# A nanobody interface with glutaredoxin 3

The target is glutaredoxin 3 from Pentapetalae.

Target sequence: MAASYARLTAAALVLIALAPTFLQSSVSASSVGKFVDETINSHKIVIFSKTYCPYCKRAKGFFKQLNQVPHVVELDERDDGAKIQDVLINIVGRRTVPQVFVNAQHLGGSDDVAASYESGHLHRLLGIKSEGHDDL

Starting nanobody, numbered sequentially along the chain: EVQLVESGGGLVQPGGSLRLSCTASGMIRYIKTMGWYRQAPGNQRELAATIKFTGSTNYADSVKGRFTISRDKNTVYLQMNSLKPEDTAVYYCHLATRSIGGELTDYWGQGTQVTVSS

Computed backbone of the complex, before any changes:
């Protein structure tokens, strides 16, 4: 009996047979994927950001003008920042920053926040009155 | 399981109005768009109106100025004014979503008949 070859072959086949299941489960149920999903669903306003990004600073500025305090995840300050961006590709089709979520749904990047602010739609999403906006 | 339930269709005279509604139920993660498509007898299904979470809307040219789409949470509405006989169709609610794994999924309602006739 060629036991050494058969044992190595059987071990390799078992690993191959399990790999596709682990890869799909790892992507779908990864700790990073779970973190992103739970973060989005636990806060009214979430911004995935990098501290040095001008577009991220602009997006934050609109919420500051509305006296809103977003939950900010600074990707450049985390070891898993690149993995978080991979999850963002999956859920919104983009890995760029900023990515802004309001009431657990994707609002968009900096330009989308600006457009929503200027139209008054952002005020409606946040449950605040446009007429209560400062005289500016 | 995601389900879409439409209501508000019916028979109306030309120039009349109808308001369609559609509620999405079940586990709904990342909504890309919600909207309304319509299909007249013998024709292909065509876009009537869509809306993104941002409030951004898109209308077929044939309905601009007469139809207004709006959204409240998982419910989408279509206000149809100044209805014409050519608006006669089955109107289908549509939902496009993304999963954590990046899969795009389209969901369709069963349709509600709108008939514009004297």

Structures and outcomes alike are computed rather than measured, with each effect drawn from a comparison of predicted interfaces.

## The CDR1 and CDR2 contacts

Trial 1 makes the substitution Y30N in the binder's CDR1, and the modelled interface deteriorates. Y30 hydrogen-bonds to target D37 and rests against target I40, I91 and F101, whereas the variant cannot be placed with confidence. Asparagine can form hydrogen bonds too, but probably cannot cover this nonpolar patch as a ring does. The starting design remains the current lead.

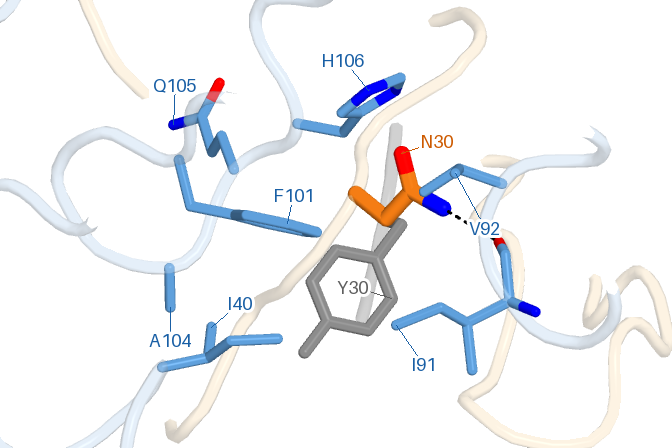
Y30N near target I40, I91 and F101, with the old side chain gray, the new one orange and target residues blue. The close-ups each come from a single predicted structure, whose polar contacts are dashed; the description keeps to bonds found in a majority of the models.

In trial 2, T54S in CDR2 is predicted to improve binding greatly and becomes the current lead. Serine keeps threonine's contact with target L107 and adds a backbone hydrogen bond with target S116. Elsewhere, framework R71 gains a hydrogen bond to target Q105, binder R29 and I31 lose their backbone bonds to that residue, and binder Y30 leaves target F101. Removing a methyl group may let the whole nanobody settle differently.

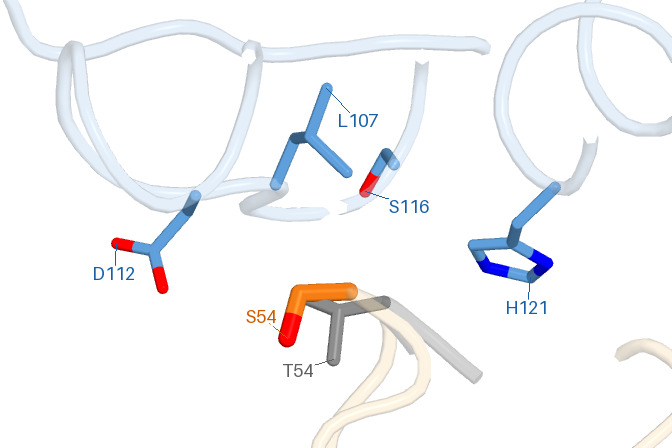
T54S beside target L107, D112, S116 and H121.

Trial 3, G55L+G101E, scores above the current lead, and both substitutions are carried forward. In CDR2, L55 lies against target H121, which glycine only grazes. In CDR3, E101 remains peripheral, brushing target S28 and N90. Binder Y30 and I100 gain contact with target F101 and D37, respectively, while binder F53 loses target V102 and the new hydrogen bonds of S54 and R71 disappear. The leucine packing is a plausible source of the gain, but the trial does not separate the two changes.

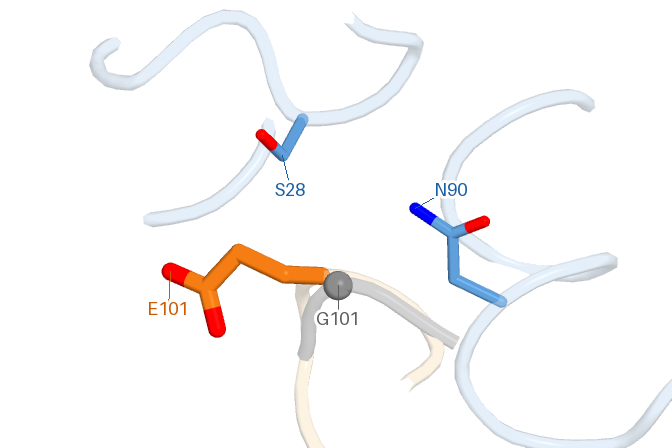
G101E with target S28 and N90.

S54L, in trial 4, is computed to be strongly unfavorable. Where serine sits against target L107, leucine makes only glancing contact with target L107 and D112. Its neighbors suffer too: binder F53 loses its backbone hydrogen bond to target H121 and its contact with target L125, and binder L55 comes off H121. The larger side chain appears to unseat CDR2.

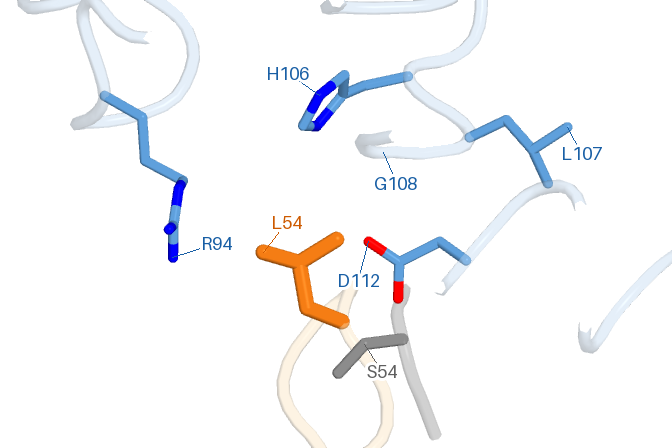
S54L near target H106, L107 and D112, with the old binder laid onto the new pose.

With F53T in trial 5, the modelled interface deteriorates sharply. This CDR2 phenylalanine lies across target strand residues Q105, H106 and L107 and reaches L125 on a target helix. Threonine trades that packing, and the backbone bond to target H121, for a hydrogen bond to the backbone of target H106. Binder S54 also loses target L107. A small polar group is apparently poor compensation for a broad aromatic surface.

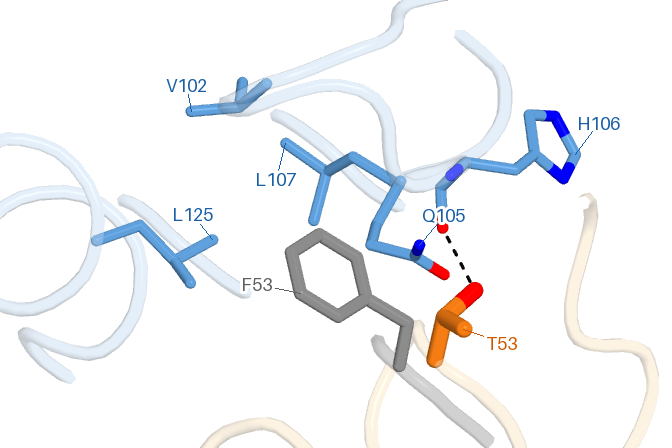
F53T among target V102, Q105, H106, L107 and L125.

## The loops facing target D37 and L107

Trial 6 introduces S54D+I100N, a pair predicted to be severely damaging. In the current lead, binder S54 meets target L107, while I100 in CDR3 covers target G33, D37 and I91 and makes a backbone hydrogen bond with target N90. The variant has no reliable placement. A charge beside L107 or the loss of a nonpolar CDR3 side chain could each be costly, and their shares are unknown.

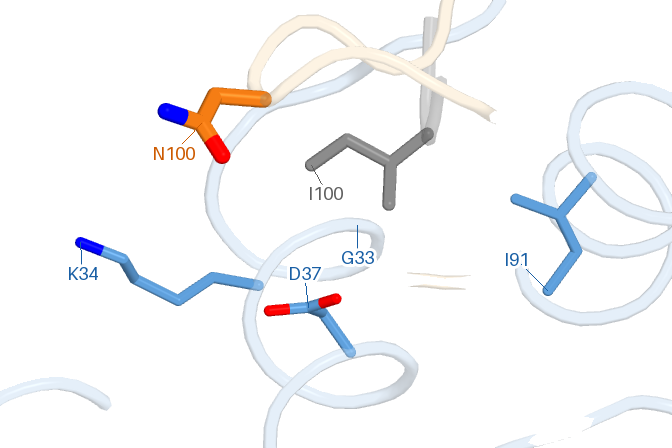
I100N near target G33, D37 and I91, with the variant laid onto the earlier design's pose.

Y30T, in trial 7, scores far below the current lead. The tyrosine at this stage hydrogen-bonds to target D37 and N41 while contacting target I40, I91 and F101. The threonine complex is too uncertain to interpret. Together with Y30N, the result suggests that a short polar residue lacks the reach and surface this site needs.

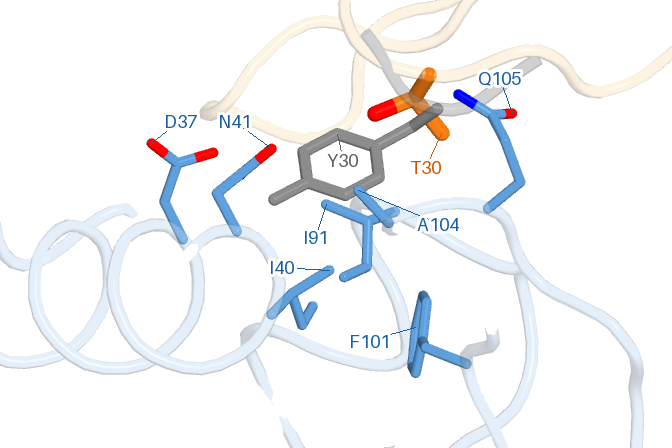
Y30T superimposed on the earlier design's pose, beside target D37, I40, N41, I91 and F101.

Trial 8 makes the reversion S54T, which is computed to be highly unfavorable. Threonine keeps the contact with target L107 and even adds one with target D112, so the contacts alone do not explain the decline. The result does agree with trials 2 and 4, and a tight space that suits serine better than bulkier residues is a reasonable inference.

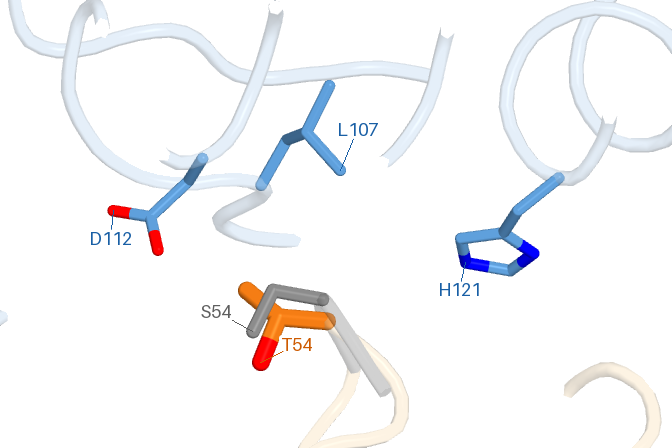
S54T with target L107, D112 and H121.

In trial 9, Y30N+L55Y is predicted to impair binding greatly. It replaces both the CDR1 ring that spans target D37, I40, I91 and F101 and the CDR2 leucine on target H121, and no trustworthy arrangement emerges. Because Y30N is unfavorable by itself in trial 1, little can be concluded about tyrosine at binder position 55.

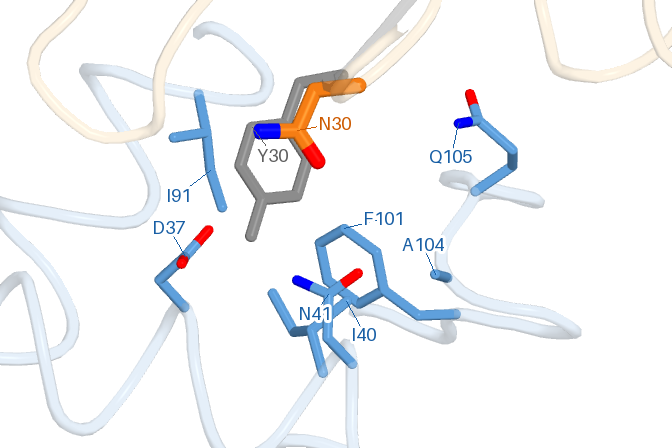
Y30N near target D37, I40, I91 and F101, with the variant overlaid on the earlier design's pose.

F53R+E101Q, in trial 10, also scores far below the current lead. Binder F53 packs extensively around target L107 and L125, while E101 only skims target S28 and N90. The variant's contacts cannot be assigned with confidence. Putting a charged side chain in the ring's largely nonpolar site is the likelier cause, although neither substitution is tested alone.

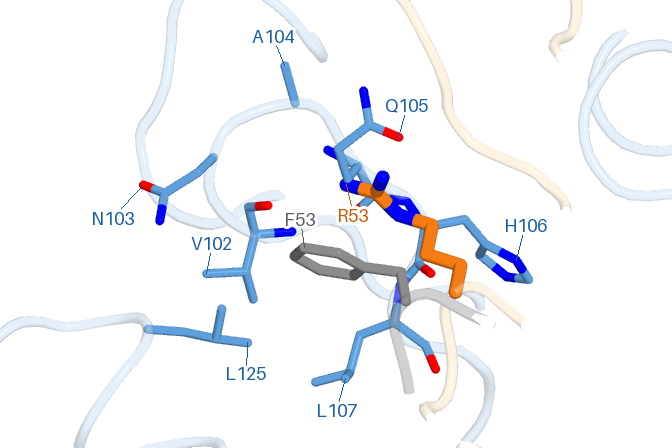
F53R set onto the earlier design's pose, among target Q105, H106, L107 and L125.

## CDR3 and the helix bearing target N90

Trial 11 brings G102Y into CDR3, and the modelled interface deteriorates. Glycine scarcely reaches target N90, whereas tyrosine packs against it, so the contacts give no evident reason for the loss. The loop may depend on the backbone freedom that glycine allows.

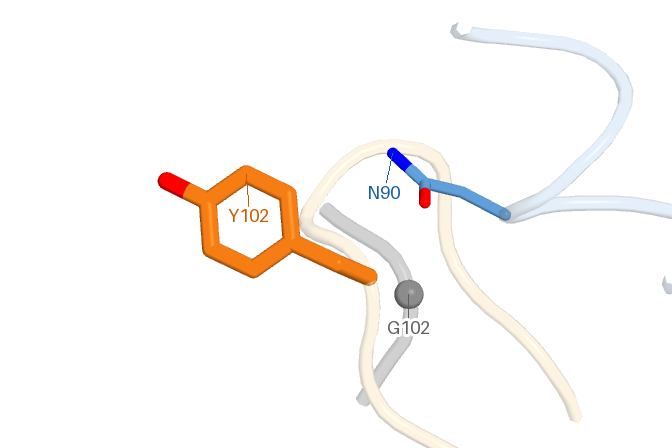
G102Y beside target N90.

E101R, in trial 12, is predicted to be tolerated, with no clear gain, and the current lead keeps glutamate. Arginine retains a faint contact with target N90 and drops the one with target S28. Such indifference to charge reversal suggests that this position has no important electrostatic partner.

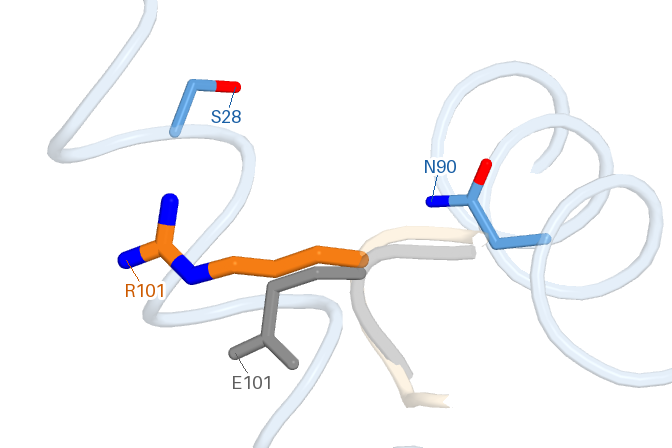
E101R with target S28 and N90.

Trial 13, E101T, scores about level with the current lead and is not retained. Like glutamate, threonine lightly touches target S28 and N90. It also brushes target A29, on which binder I100 now rests. Acidic, basic and neutral side chains thus fare alike at binder position 101, as might be expected at the rim of an interface.

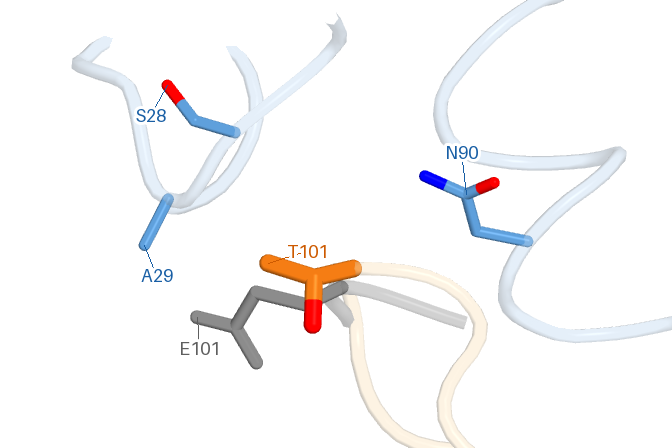
E101T near target S28, A29 and N90.

In trial 14, R98G in CDR3 is predicted to be very damaging. Arginine hydrogen-bonds to the backbone of target N90 and lies along target I91, but glycine hardly meets either. Binder I100 also loses its backbone hydrogen bond with N90, which suggests that the side chain at position 98 helps hold the rest of the loop against the helix.

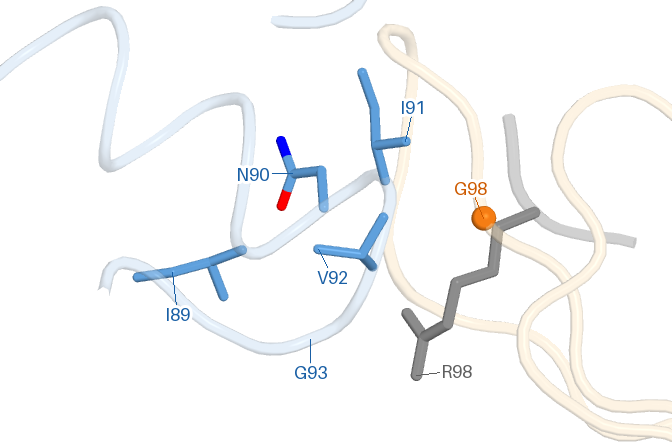
R98G alongside target N90, I91 and V92.

R98N, in trial 15, is computed to be roughly neutral, and arginine stays. Asparagine still packs against target I91 and hydrogen-bonds to that residue's backbone instead of N90's. Binder I100 loses contact with target D37 but keeps its own backbone bond. Set beside the glycine result, this implies that reaching the helix matters more here than positive charge.

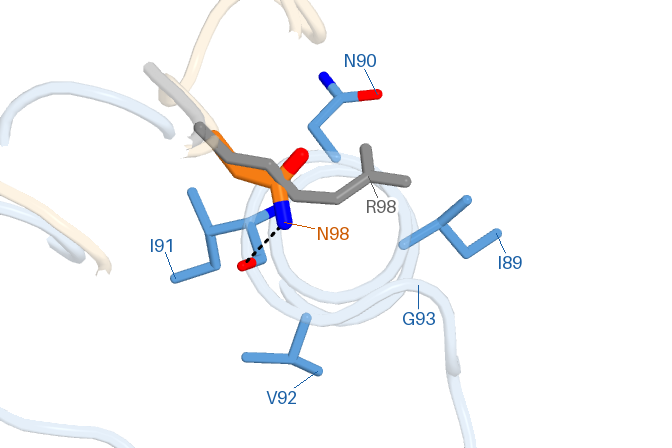
R98N alongside target N90, I91 and V92.

Trial 16, I100L, is predicted to be advantageous and becomes the current lead. Leucine has the same partners as isoleucine, covering target G33, D37 and I91 and keeping the backbone hydrogen bond with target N90. Farther away, binder F53 regains target V102, and binder R71 recovers its hydrogen bond to target Q105. Moving the side-chain branch outward by one carbon may allow a better overall fit, though the local contacts do not show why.

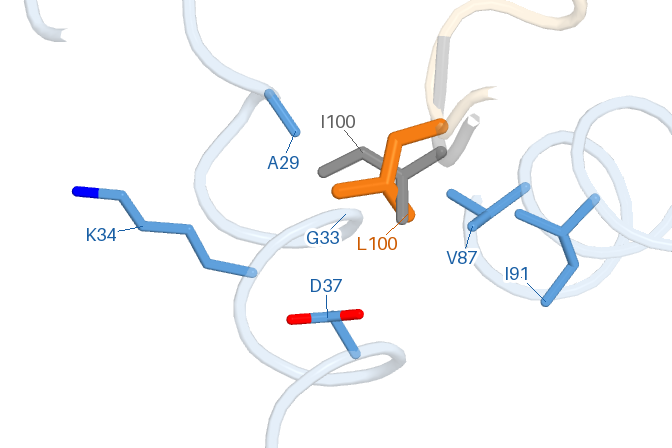
I100L among target G33, D37, V87 and I91.

## The interface as a whole

The best design overall carries T54S+G55L+I100L+G101E. It scores far above the starting nanobody, and its interface is predicted with confidence.

Final sequence: EVQLVESGGGLVQPGGSLRLSCTASGMIRYIKTMGWYRQAPGNQRELAATIKFSLSTNYADSVKGRFTISRDKNTVYLQMNSLKPEDTAVYYCHLATRSLEGELTDYWGQGTQVTVSS

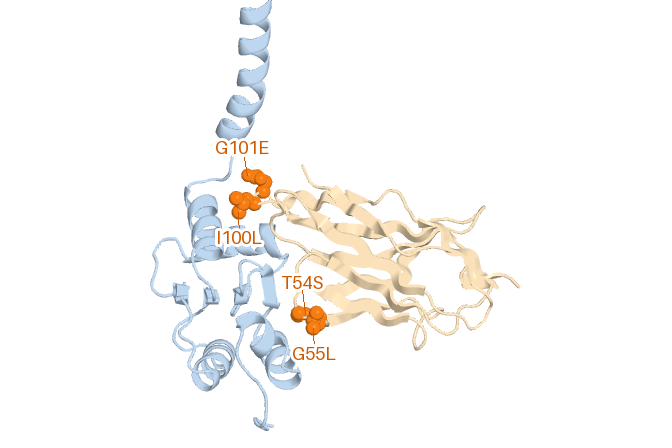
The whole final complex, with the target pale blue, the binder pale orange and side chains that differ from the start as orange spheres.

The predictions favor a binder built around aromatic anchors in CDR1 and CDR2. Binder Y30 covers target I40, I91 and F101 and hydrogen-bonds to target D37, which also forms a salt bridge with binder R29. Binder F53 spans target V102, Q105, H106, L107 and L125. Next to it, the preferred arrangement is a small serine at position 54 and a leucine at 55 against target H121, although the leucine's benefit is never isolated. Framework R71 and N74 add hydrogen bonds to target Q105 but, like R29, are untested.

In CDR3, the predictions favor leucine over isoleucine at position 100, and a side chain at 98, arginine or asparagine, that can rest on target I91 and offer a polar group to the nearby backbone. Position 101 accepts varied polar residues. The binder changes to avoid are small polar replacements for either aromatic anchor, added bulk at 54, glycine at 98 and tyrosine at 102.